Reshaping a nanobody against a magnesium chelatase domain

The starting design is a nanobody that lays its CDR3 loop along a strand of its target, a magnesium chelatase domain-containing protein from Bacilli. All structures and binding effects here are computed, and none is measured in a laboratory.

Target: KPTDVIIGEVGLTGEVRRVSRIEQRVMEAAKLGFKRAIIPERNIGGWNPPDDIEIIGVKNVAEALHKTLGG

Starting nanobody: EVQLVESGGGLVQPGGSLRLSCTASGMIYEIKGLGWYRQAPGNQRELAATINSRGVKDYADSVKGRFTISRDKNTVYLQMNSLKPEDTAVYYCHLLEEPSEPYYLTYWGQGTQVTVSS

This is the structural model for those sequences.
């Protein structure tokens, strides 16, 4: 079962776009038991992430997939 | 539980062909993408080919014209022609699933080795 979740709009070229209500969405992911939330880097900042989930900012799907592999 | 089962790798001479297949099974809500990524020793995992839910195909520049991705329901195929030594890598099947907007989950197969060597 995946412990990583990607939160964002994924475009046709693989870009990961900013999404609304990122703090609420990350809190929901933490409650569901995910350990890492991979989110648009443009959503980083301006809010306080939960302590029980790691936040990783990315620009595109390739970077997101690289992070899910531990690299 | 979602599982990705890959097949079709092996050893082939330069100029040869291989066909990879991967079947996704289990409870899958919405497939947003299926495809293949590859990783050569010492390198990062990189895109080889993907096909999205609208049938749009995306290829790495290094394989365009030589590789063809296709999909039949939950099975994705990669036809690899005119293989070169630089195509040597472990090829990983990849599923991008959207269980609910805007959440995505990624799944990876265990990998199948492709070795192109004379």
């Amino acid at each position: 079962k995946p412990t990583d979740v990607i939160i964002g709009e994924v475009g046709l070229t693989g870009e990961v776009r900013r999404v609304s209500r990122i703090e609420q969405r990350v809190m929901e992911a933490a409650k569901l038991g995910f350990k890492r939330a991979i989110i648009p880097e443009r959503n980083i900042g301006g809010w306080n992430p939960p302590d029980d989930i790691e936040i990783i900012g990315v620009k595109n799907v390739a970077e997101a997939l690289h992070k899910t592999l531990g690299g | 539980e979602v599982q990705l089962v890959e097949s079709g790798g092996g050893l082939v001479q330069p100029g040869g062909s291989l066909r990879l297949s991967c079947t996704a099974s289990g409870m899958i809500y919405e497939i947003k993408g299926l495809g293949w990524y590859r990783q050569a020793p010492g390198n990062q995992r990189e895109l080889a080919a993907t096909i999205n839910s609208r049938g749009v195909k995306d290829y790495a520049d290094s394989v365009k014209g030589r590789f063809t991705i296709s999909r039949d329901k939950n099975t994705v195929y990669l036809q690899m022609n005119s293989l070169k030594p630089e195509d040597t890598a472990v090829y990983y099947c990849h599923l991008l699933e959207e269980p609910s907007e805007p959440y995505y989950l990624t799944y990876w197969g265990q990998g199948t080795q492709v070795t192109v060597s004379s």

Numbering runs sequentially along each chain, without an antibody scheme. Binder Pro102 and Tyr104 form backbone hydrogen bonds with target Gly8 and Ile6, while binder Tyr103 and Leu105 cover nearby side chains. Binder His94, Thr106 and framework Tyr37 rest on Leu65 in a target helix. Each mutant is made from and compared with the template, the best design so far. All mutations are in the binder.

Problem: Is the predicted effect of R54W, Y103H and L105F on affinity positive, negative or null?

Solution: Strongly negative, and the template stays. CDR2 Arg54 only grazes target Leu12, but Tyr103 covers target Val5, Ile7 and Arg25 and hydrogen-bonds to Glu28, and Leu105 meets target Pro2, Val5 and Phe34. A shorter ring at 103 and a bulkier group at 105 may fit poorly, though the mutant has no reliable pose to check.

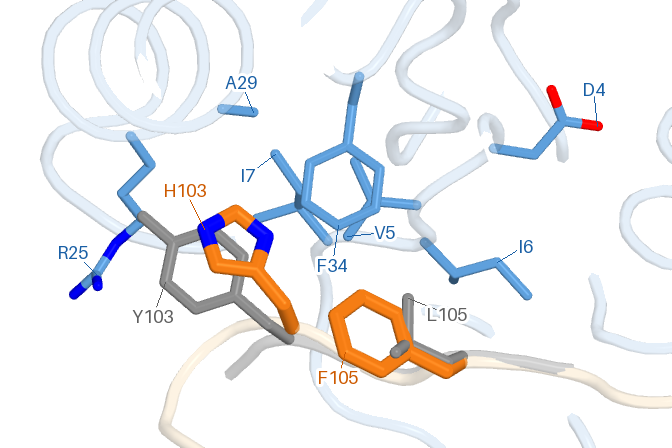
Y103H and L105F are overlaid on the template's pose near target Val5, Arg25 and Phe34, with old side chains gray, new ones orange and target residues blue. Here and below, any dashes link polar atoms that lie close in one sampled model; the text follows the consensus of the predictions, so the two can differ.

Problem: Would Y104F, L105E and T106N change how the binder is predicted to bind?

Solution: Yes, it would bind far more weakly, so they are dropped. No dependable pose emerges. Tyr104, which lies on target Ile6 and Val10, loses its hydroxyl, while a charge at 105 and an amide at 106 replace groups resting on nonpolar surface. Those two may be costly to bury.

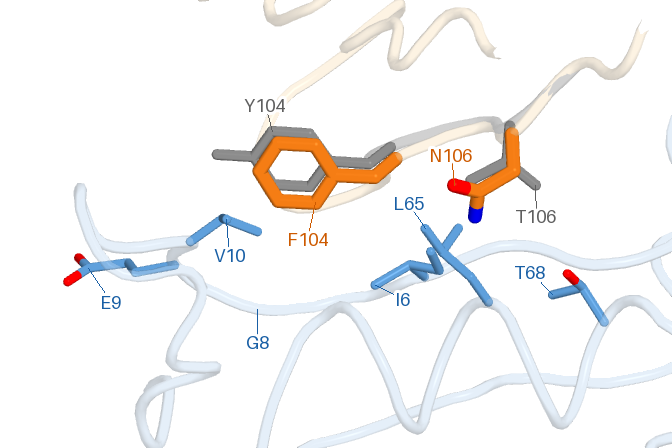
Y104F and T106N are overlaid on the template's pose near target Ile6, Val10 and Leu65.

Problem: Are P102E, Y104F and T106N likely to harm binding?

Solution: Yes, severe harm is predicted, and the template stands. Pro102 sits against target Gly8 and Arg25. Glutamate might pair with that arginine, but target Glu9 could repel it. The model cannot place this mutant, and the other two mutations may share the blame.

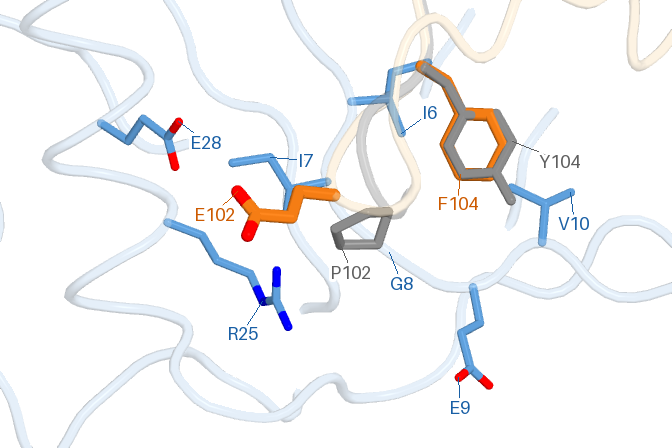
P102E and Y104F are overlaid on the template's pose near target Gly8, Glu9 and Arg25.

Problem: How would you describe the expected impact of N52V, P102A, Y104K and Y107D?

Solution: Very negative, most likely, and none is kept. CDR2 Asn52 hardly reaches target Leu12. Alanine offers Gly8 of the target less surface, and charges replace the rings lying on target Ile6, Val10 and Pro2. Lost nonpolar contact is a plausible cause, although no trustworthy pose confirms it.

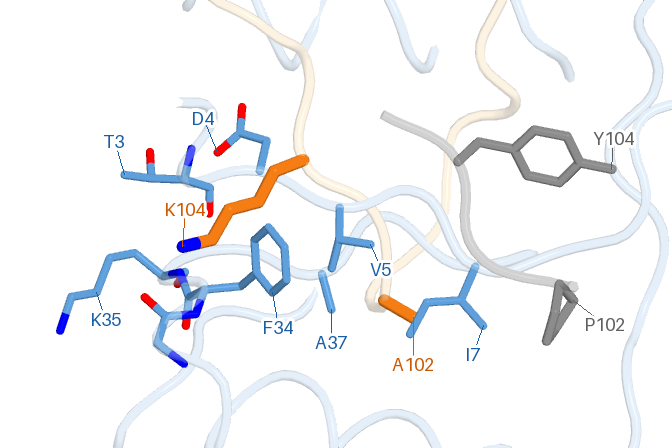
Y104K and P102A are overlaid on the template's pose near target Val5, Ile7 and Phe34.

Problem: Do V56I, L96W, P102F and L105V favor or disfavor predicted binding?

Solution: They favor it, and this mutant becomes the template. In CDR3, Trp96 reaches target Val61 and Leu65, where leucine had no steady contact. Phe102 keeps the backbone bond to target Gly8 and trades Arg25 for Glu9 and Val19. Val105 gives up target Val5, and CDR2 Ile56 stays clear. Binder Tyr104 gains a bond to the target's Gly8 backbone, while binder Tyr37 leaves Leu65. The two new rings may drive the gain, but neither is tested alone.

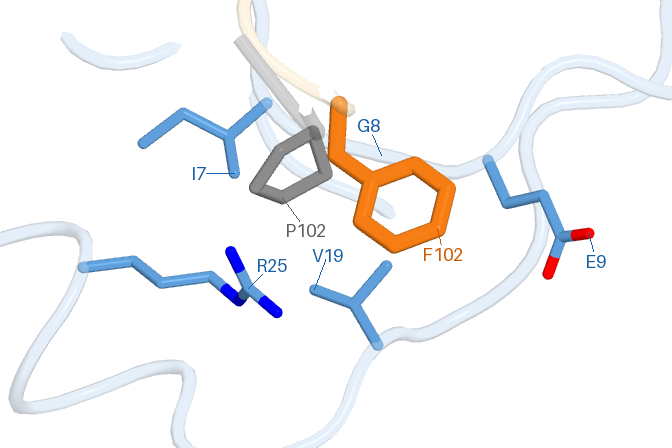
P102F is shown with target Gly8, Glu9, Val19 and Arg25.

Problem: Do H94W, F102Y, Y104H and V105K strengthen binding in the model?

Solution: No, predicted binding gets much weaker, so the template is unchanged. Tryptophan may crowd target Leu65, and lysine brings charge to target Pro2 and Phe34. Position 102 gains a hydroxyl, while 104 loses the one that presumably bonds to target Gly8. Without a credible pose, these effects cannot be separated.

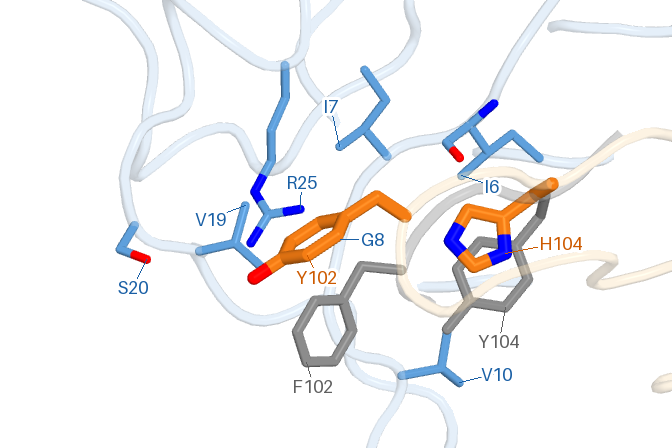
Y104H and F102Y are overlaid on the template's pose near target Ile6, Gly8 and Val19.

Problem: Is the computed effect of R54K, H94P and Y107L positive, negative or null?

Solution: Sharply negative, and they are discarded. Position 54 is peripheral, but His94 rests on target Leu65 and Tyr107 on target Pro2. Both rings go, and proline could distort the base of CDR3. The mutant's placement is too uncertain to tell.

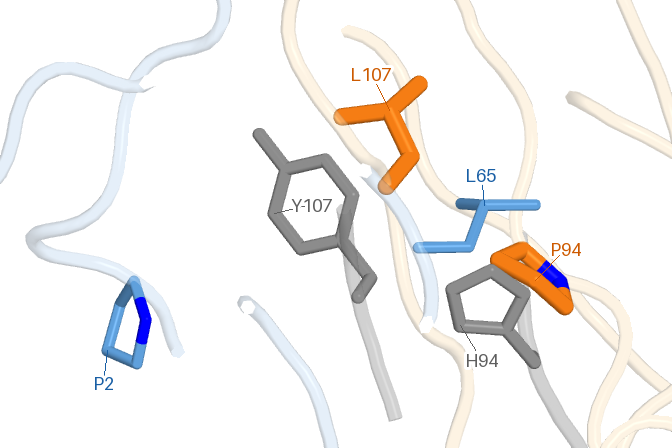
H94P and Y107L are shown with target Pro2 and Leu65.

Problem: Would R54A, W96F and Y104M alter predicted binding relative to the template?

Solution: Yes, it would be far weaker, so the template remains. Phenylalanine offers target Val61 and Leu65 a smaller ring, and methionine lacks the flat face that Tyr104 lays on target Ile6 and Val10. These losses probably outweigh trimming Arg54, though no firm pose results.

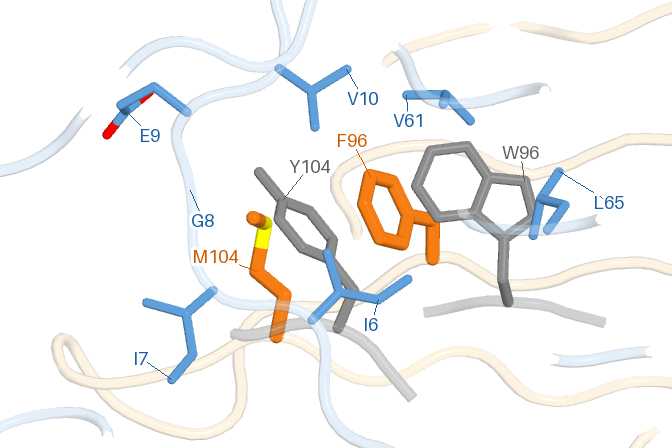
Y104M and W96F are shown with target Ile6, Val10, Val61 and Leu65.

Problem: Are E30R, F102G and V105L likely to be harmful?

Solution: Yes, likely very harmful, and they are set aside. CDR1 Glu30 has no steady contact, and Leu105 restores the starting residue. Suspicion falls on glycine, which removes the ring covering target Gly8, Glu9 and Val19 and may loosen the loop. The model finds no convincing pose.

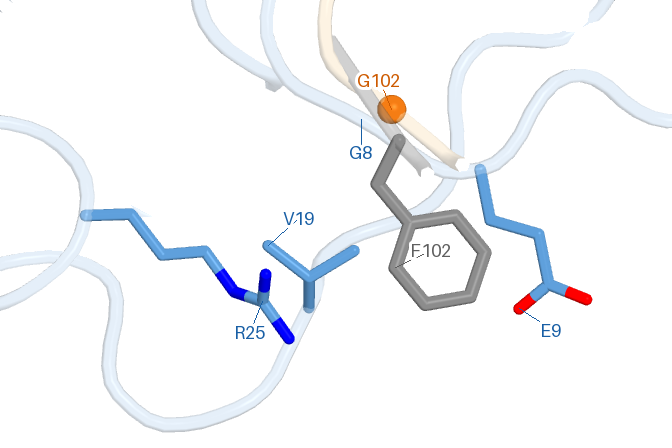
F102G is overlaid on the template's pose near target Gly8, Glu9 and Val19.

Problem: How would you describe the predicted impact of T106V?

Solution: Negligible, most likely, so it is not adopted. Swapping a hydroxyl for a methyl turns glancing contacts with target Leu65 and Thr68 into closer packing, and binder Trp108 gains a hydrogen bond to Thr68. However, binder Trp96 leaves Leu65, which may offset the benefit.

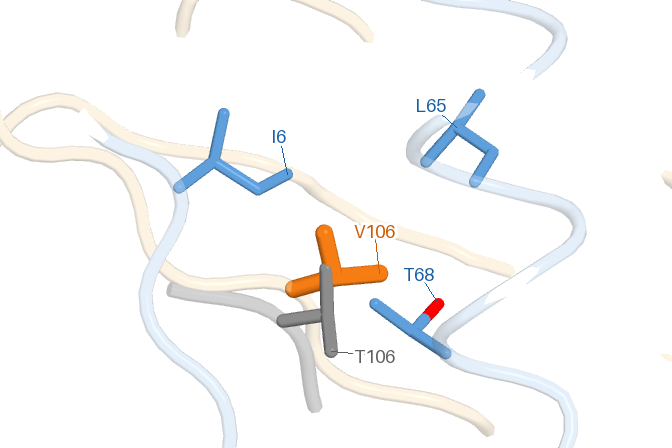
T106V is shown with target Ile6, Leu65 and Thr68.

Problem: Do K32N, P99I and T106V favor or disfavor computed binding?

Solution: They favor it, giving a new template. CDR3 Ile99 reaches target Phe34, unlike proline, and Val106 settles on target Leu65. CDR1 Asn32 has no steady contact. Binder Trp96 adds target Ile6 and Ala64, and binder Trp108 adds Leu65, though binder Arg45 leaves target Leu69 and Tyr104 loses its bond to target Gly8. Since T106V alone is neutral, the gain probably needs at least one of its companions.

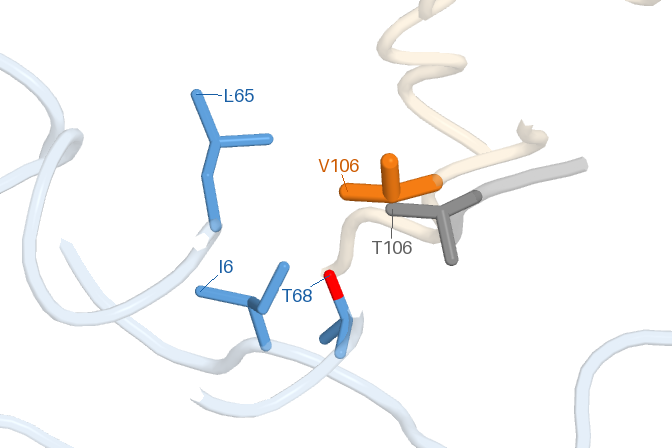
T106V is shown beside target Ile6, Leu65 and Thr68.

Problem: Do R54L, I99V, Y103F and Y104R strengthen predicted binding?

Solution: No, it weakens greatly, and the template holds. Arg54, now against target Leu12, and Ile99, against target Phe34, both shrink. Position 103 loses the hydroxyl for bonding to target Glu28, and 104 brings charge to target Ile6 and Val10. That charge seems an especially poor match, but there is no reliable pose.

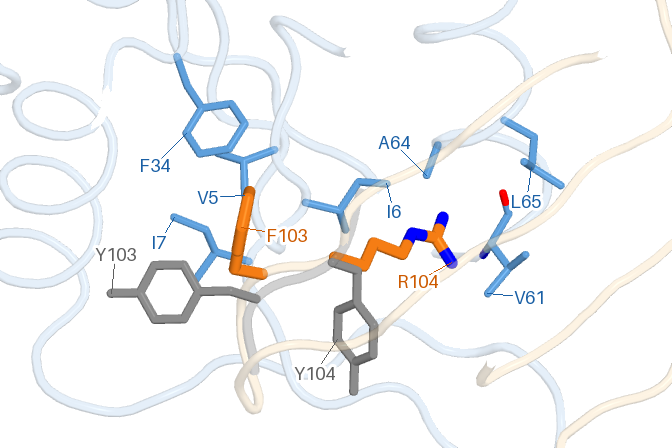
Y103F and Y104R are overlaid on the template's pose near target Val5, Ile6 and Val61.

Problem: Is the predicted effect of E97D on affinity positive, negative or null?

Solution: Positive, and Asp97 joins the template. Neither acid at this CDR3 position touches the target steadily, so the contacts do not explain the gain. The shorter side chain might help shape the loop.

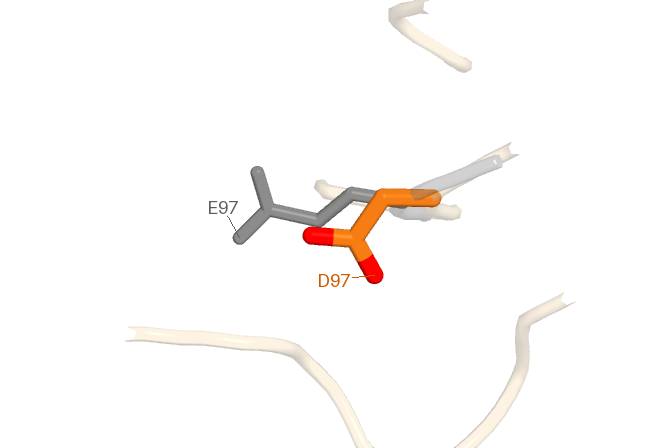
E97D is shown, with no target residue close enough to draw.

Problem: Would W96R, Y103A and V106F make predicted binding any different?

Solution: No, essentially no different, and the template stays. Arg96 only brushes target Val61, and Ala103 loses tyrosine's packing and hydrogen bonds. Phe106, however, adds target Ala64 and Thr68 to Ile6 and Leu65, covering much of tryptophan's former ground, and binder Glu101 gains a backbone bond to target Arg25. These gains may compensate, and evidently Trp96 and Tyr103 are not indispensable.

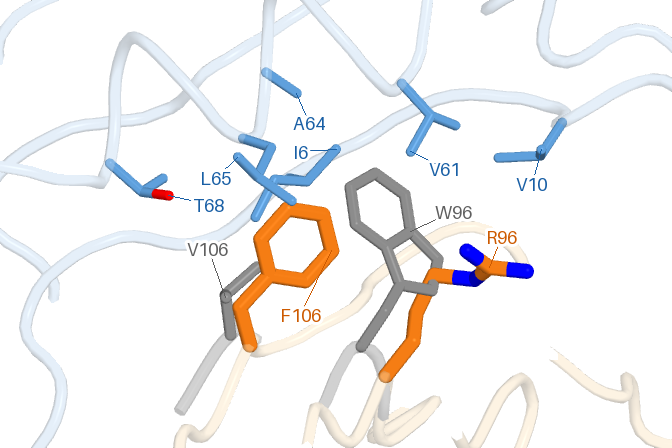
V106F and W96R are shown with target Ile6, Val61, Ala64 and Leu65.

Problem: Is V105Q likely to harm binding?

Solution: Yes, the predicted harm is large, so valine stays. Glutamine still touches target Phe34 but exchanges packing on target Pro2 for a hydrogen bond to its backbone. Binder Tyr37 and Leu47 also lose contacts around the target helix. This single mutation suggests that a new hydrogen bond cannot replace a compact nonpolar fit here.

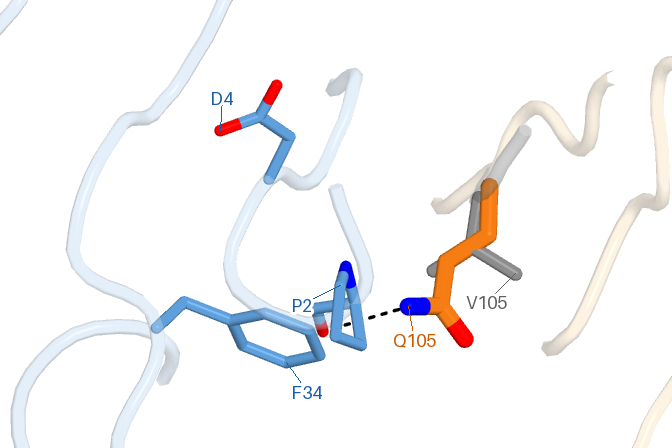
V105Q is shown with target Pro2, Asp4 and Phe34.

Problem: How would you describe the expected impact of E101D, F102M, Y103K and Y104D?

Solution: Heavily negative, most likely, and none is carried forward. Glu101 only skims target Arg25, but the next three rings cover the target from Val5 to Val10. Replacing them all, two with charged groups, probably strips too much packing. No dependable pose remains.

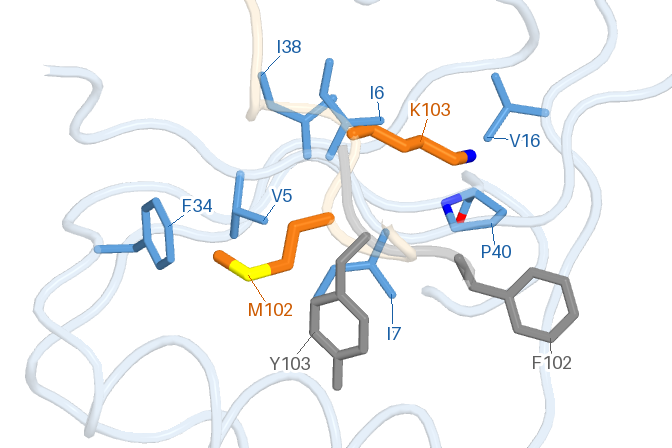
F102M and Y103K are overlaid on the template's pose near target Val5, Ile7 and Phe34.

Problem: Do G33S, L34M and K57T favor or disfavor predicted binding?

Solution: They favor it, and all enter the template. These CDR1 and CDR2 positions make no steady target contact before or after, so any effect is presumably indirect. Binder Glu1 now meets target Lys1 and Tyr104 regains its bond to target Gly8, while Tyr103 loses one to the target's Arg25 backbone.

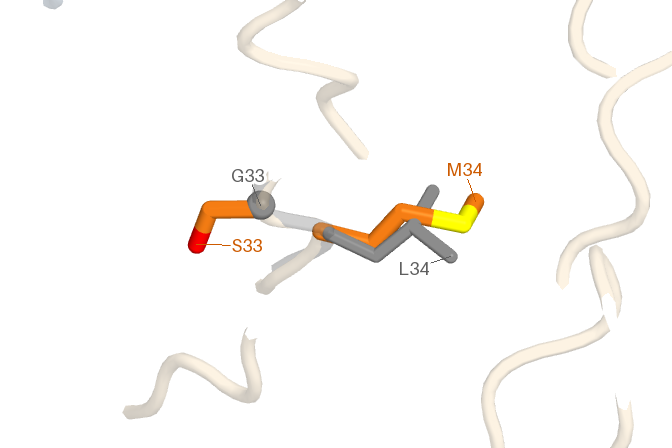
G33S and L34M are shown, with no target residue close enough to draw.

Problem: Do W96F, F102G and V106T strengthen computed binding?

Solution: No, it becomes much weaker, and the template is retained. Gly102 keeps the backbone bond to target Gly8 but loses all the ring's packing. Phe96 picks up target Val10 while leaving Ala64 and Leu65, Thr106 leaves target Thr68, and binder Tyr37 loses its bond to target His66. The backbone bond apparently cannot make up for so much lost cover.

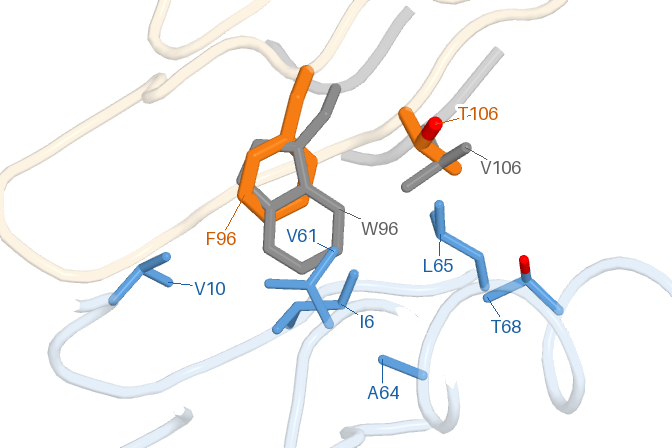
W96F and V106T are shown with target Ile6, Val61, Leu65 and Thr68.

The best design overall carries K32N, G33S, L34M, V56I, K57T, L96W, E97D, P99I, P102F, L105V and T106V. It is predicted to bind far better than the start, with a confidently modelled interface.

Final nanobody: EVQLVESGGGLVQPGGSLRLSCTASGMIYEINSMGWYRQAPGNQRELAATINSRGITDYADSVKGRFTISRDKNTVYLQMNSLKPEDTAVYYCHLWDEISEFYYVVYWGQGTQVTVSS

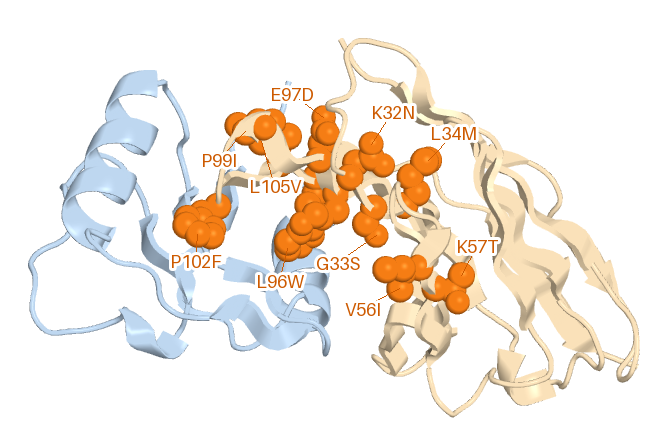
The final complex shows the target in pale blue, the binder in pale orange and side chains that differ from the start as orange spheres.

The predictions favor a CDR3 whose backbone pairs with target Gly8 and Ile6 through positions 102 and 104, flanked by broad nonpolar cover. Phe102 suits the surface at target Glu9 and Val19, and Tyr104 suits target Ile6 and Val10. Every mutant replacing Tyr104 or putting glycine at 102 fares far worse, though always alongside other mutations. Tyr103 adds packing and a bond to target Glu28, but can be spared in at least one combination.

Position 105 favors a compact hydrophobic side chain against target Pro2 and Phe34. The helix around target Leu65 favors nonpolar bulk, supplied by Trp96 with Val106 or perhaps by Phe106. Binder His94, Leu47 and Trp108 also cover that helix, and framework Tyr37 and Arg45 hydrogen-bond to target His66.

The predictions argue against polar or charged groups at 105, charges at 104, and removing several rings without replacing their contacts. They also favor exploring positions that do not touch the target, as Asp97 shows.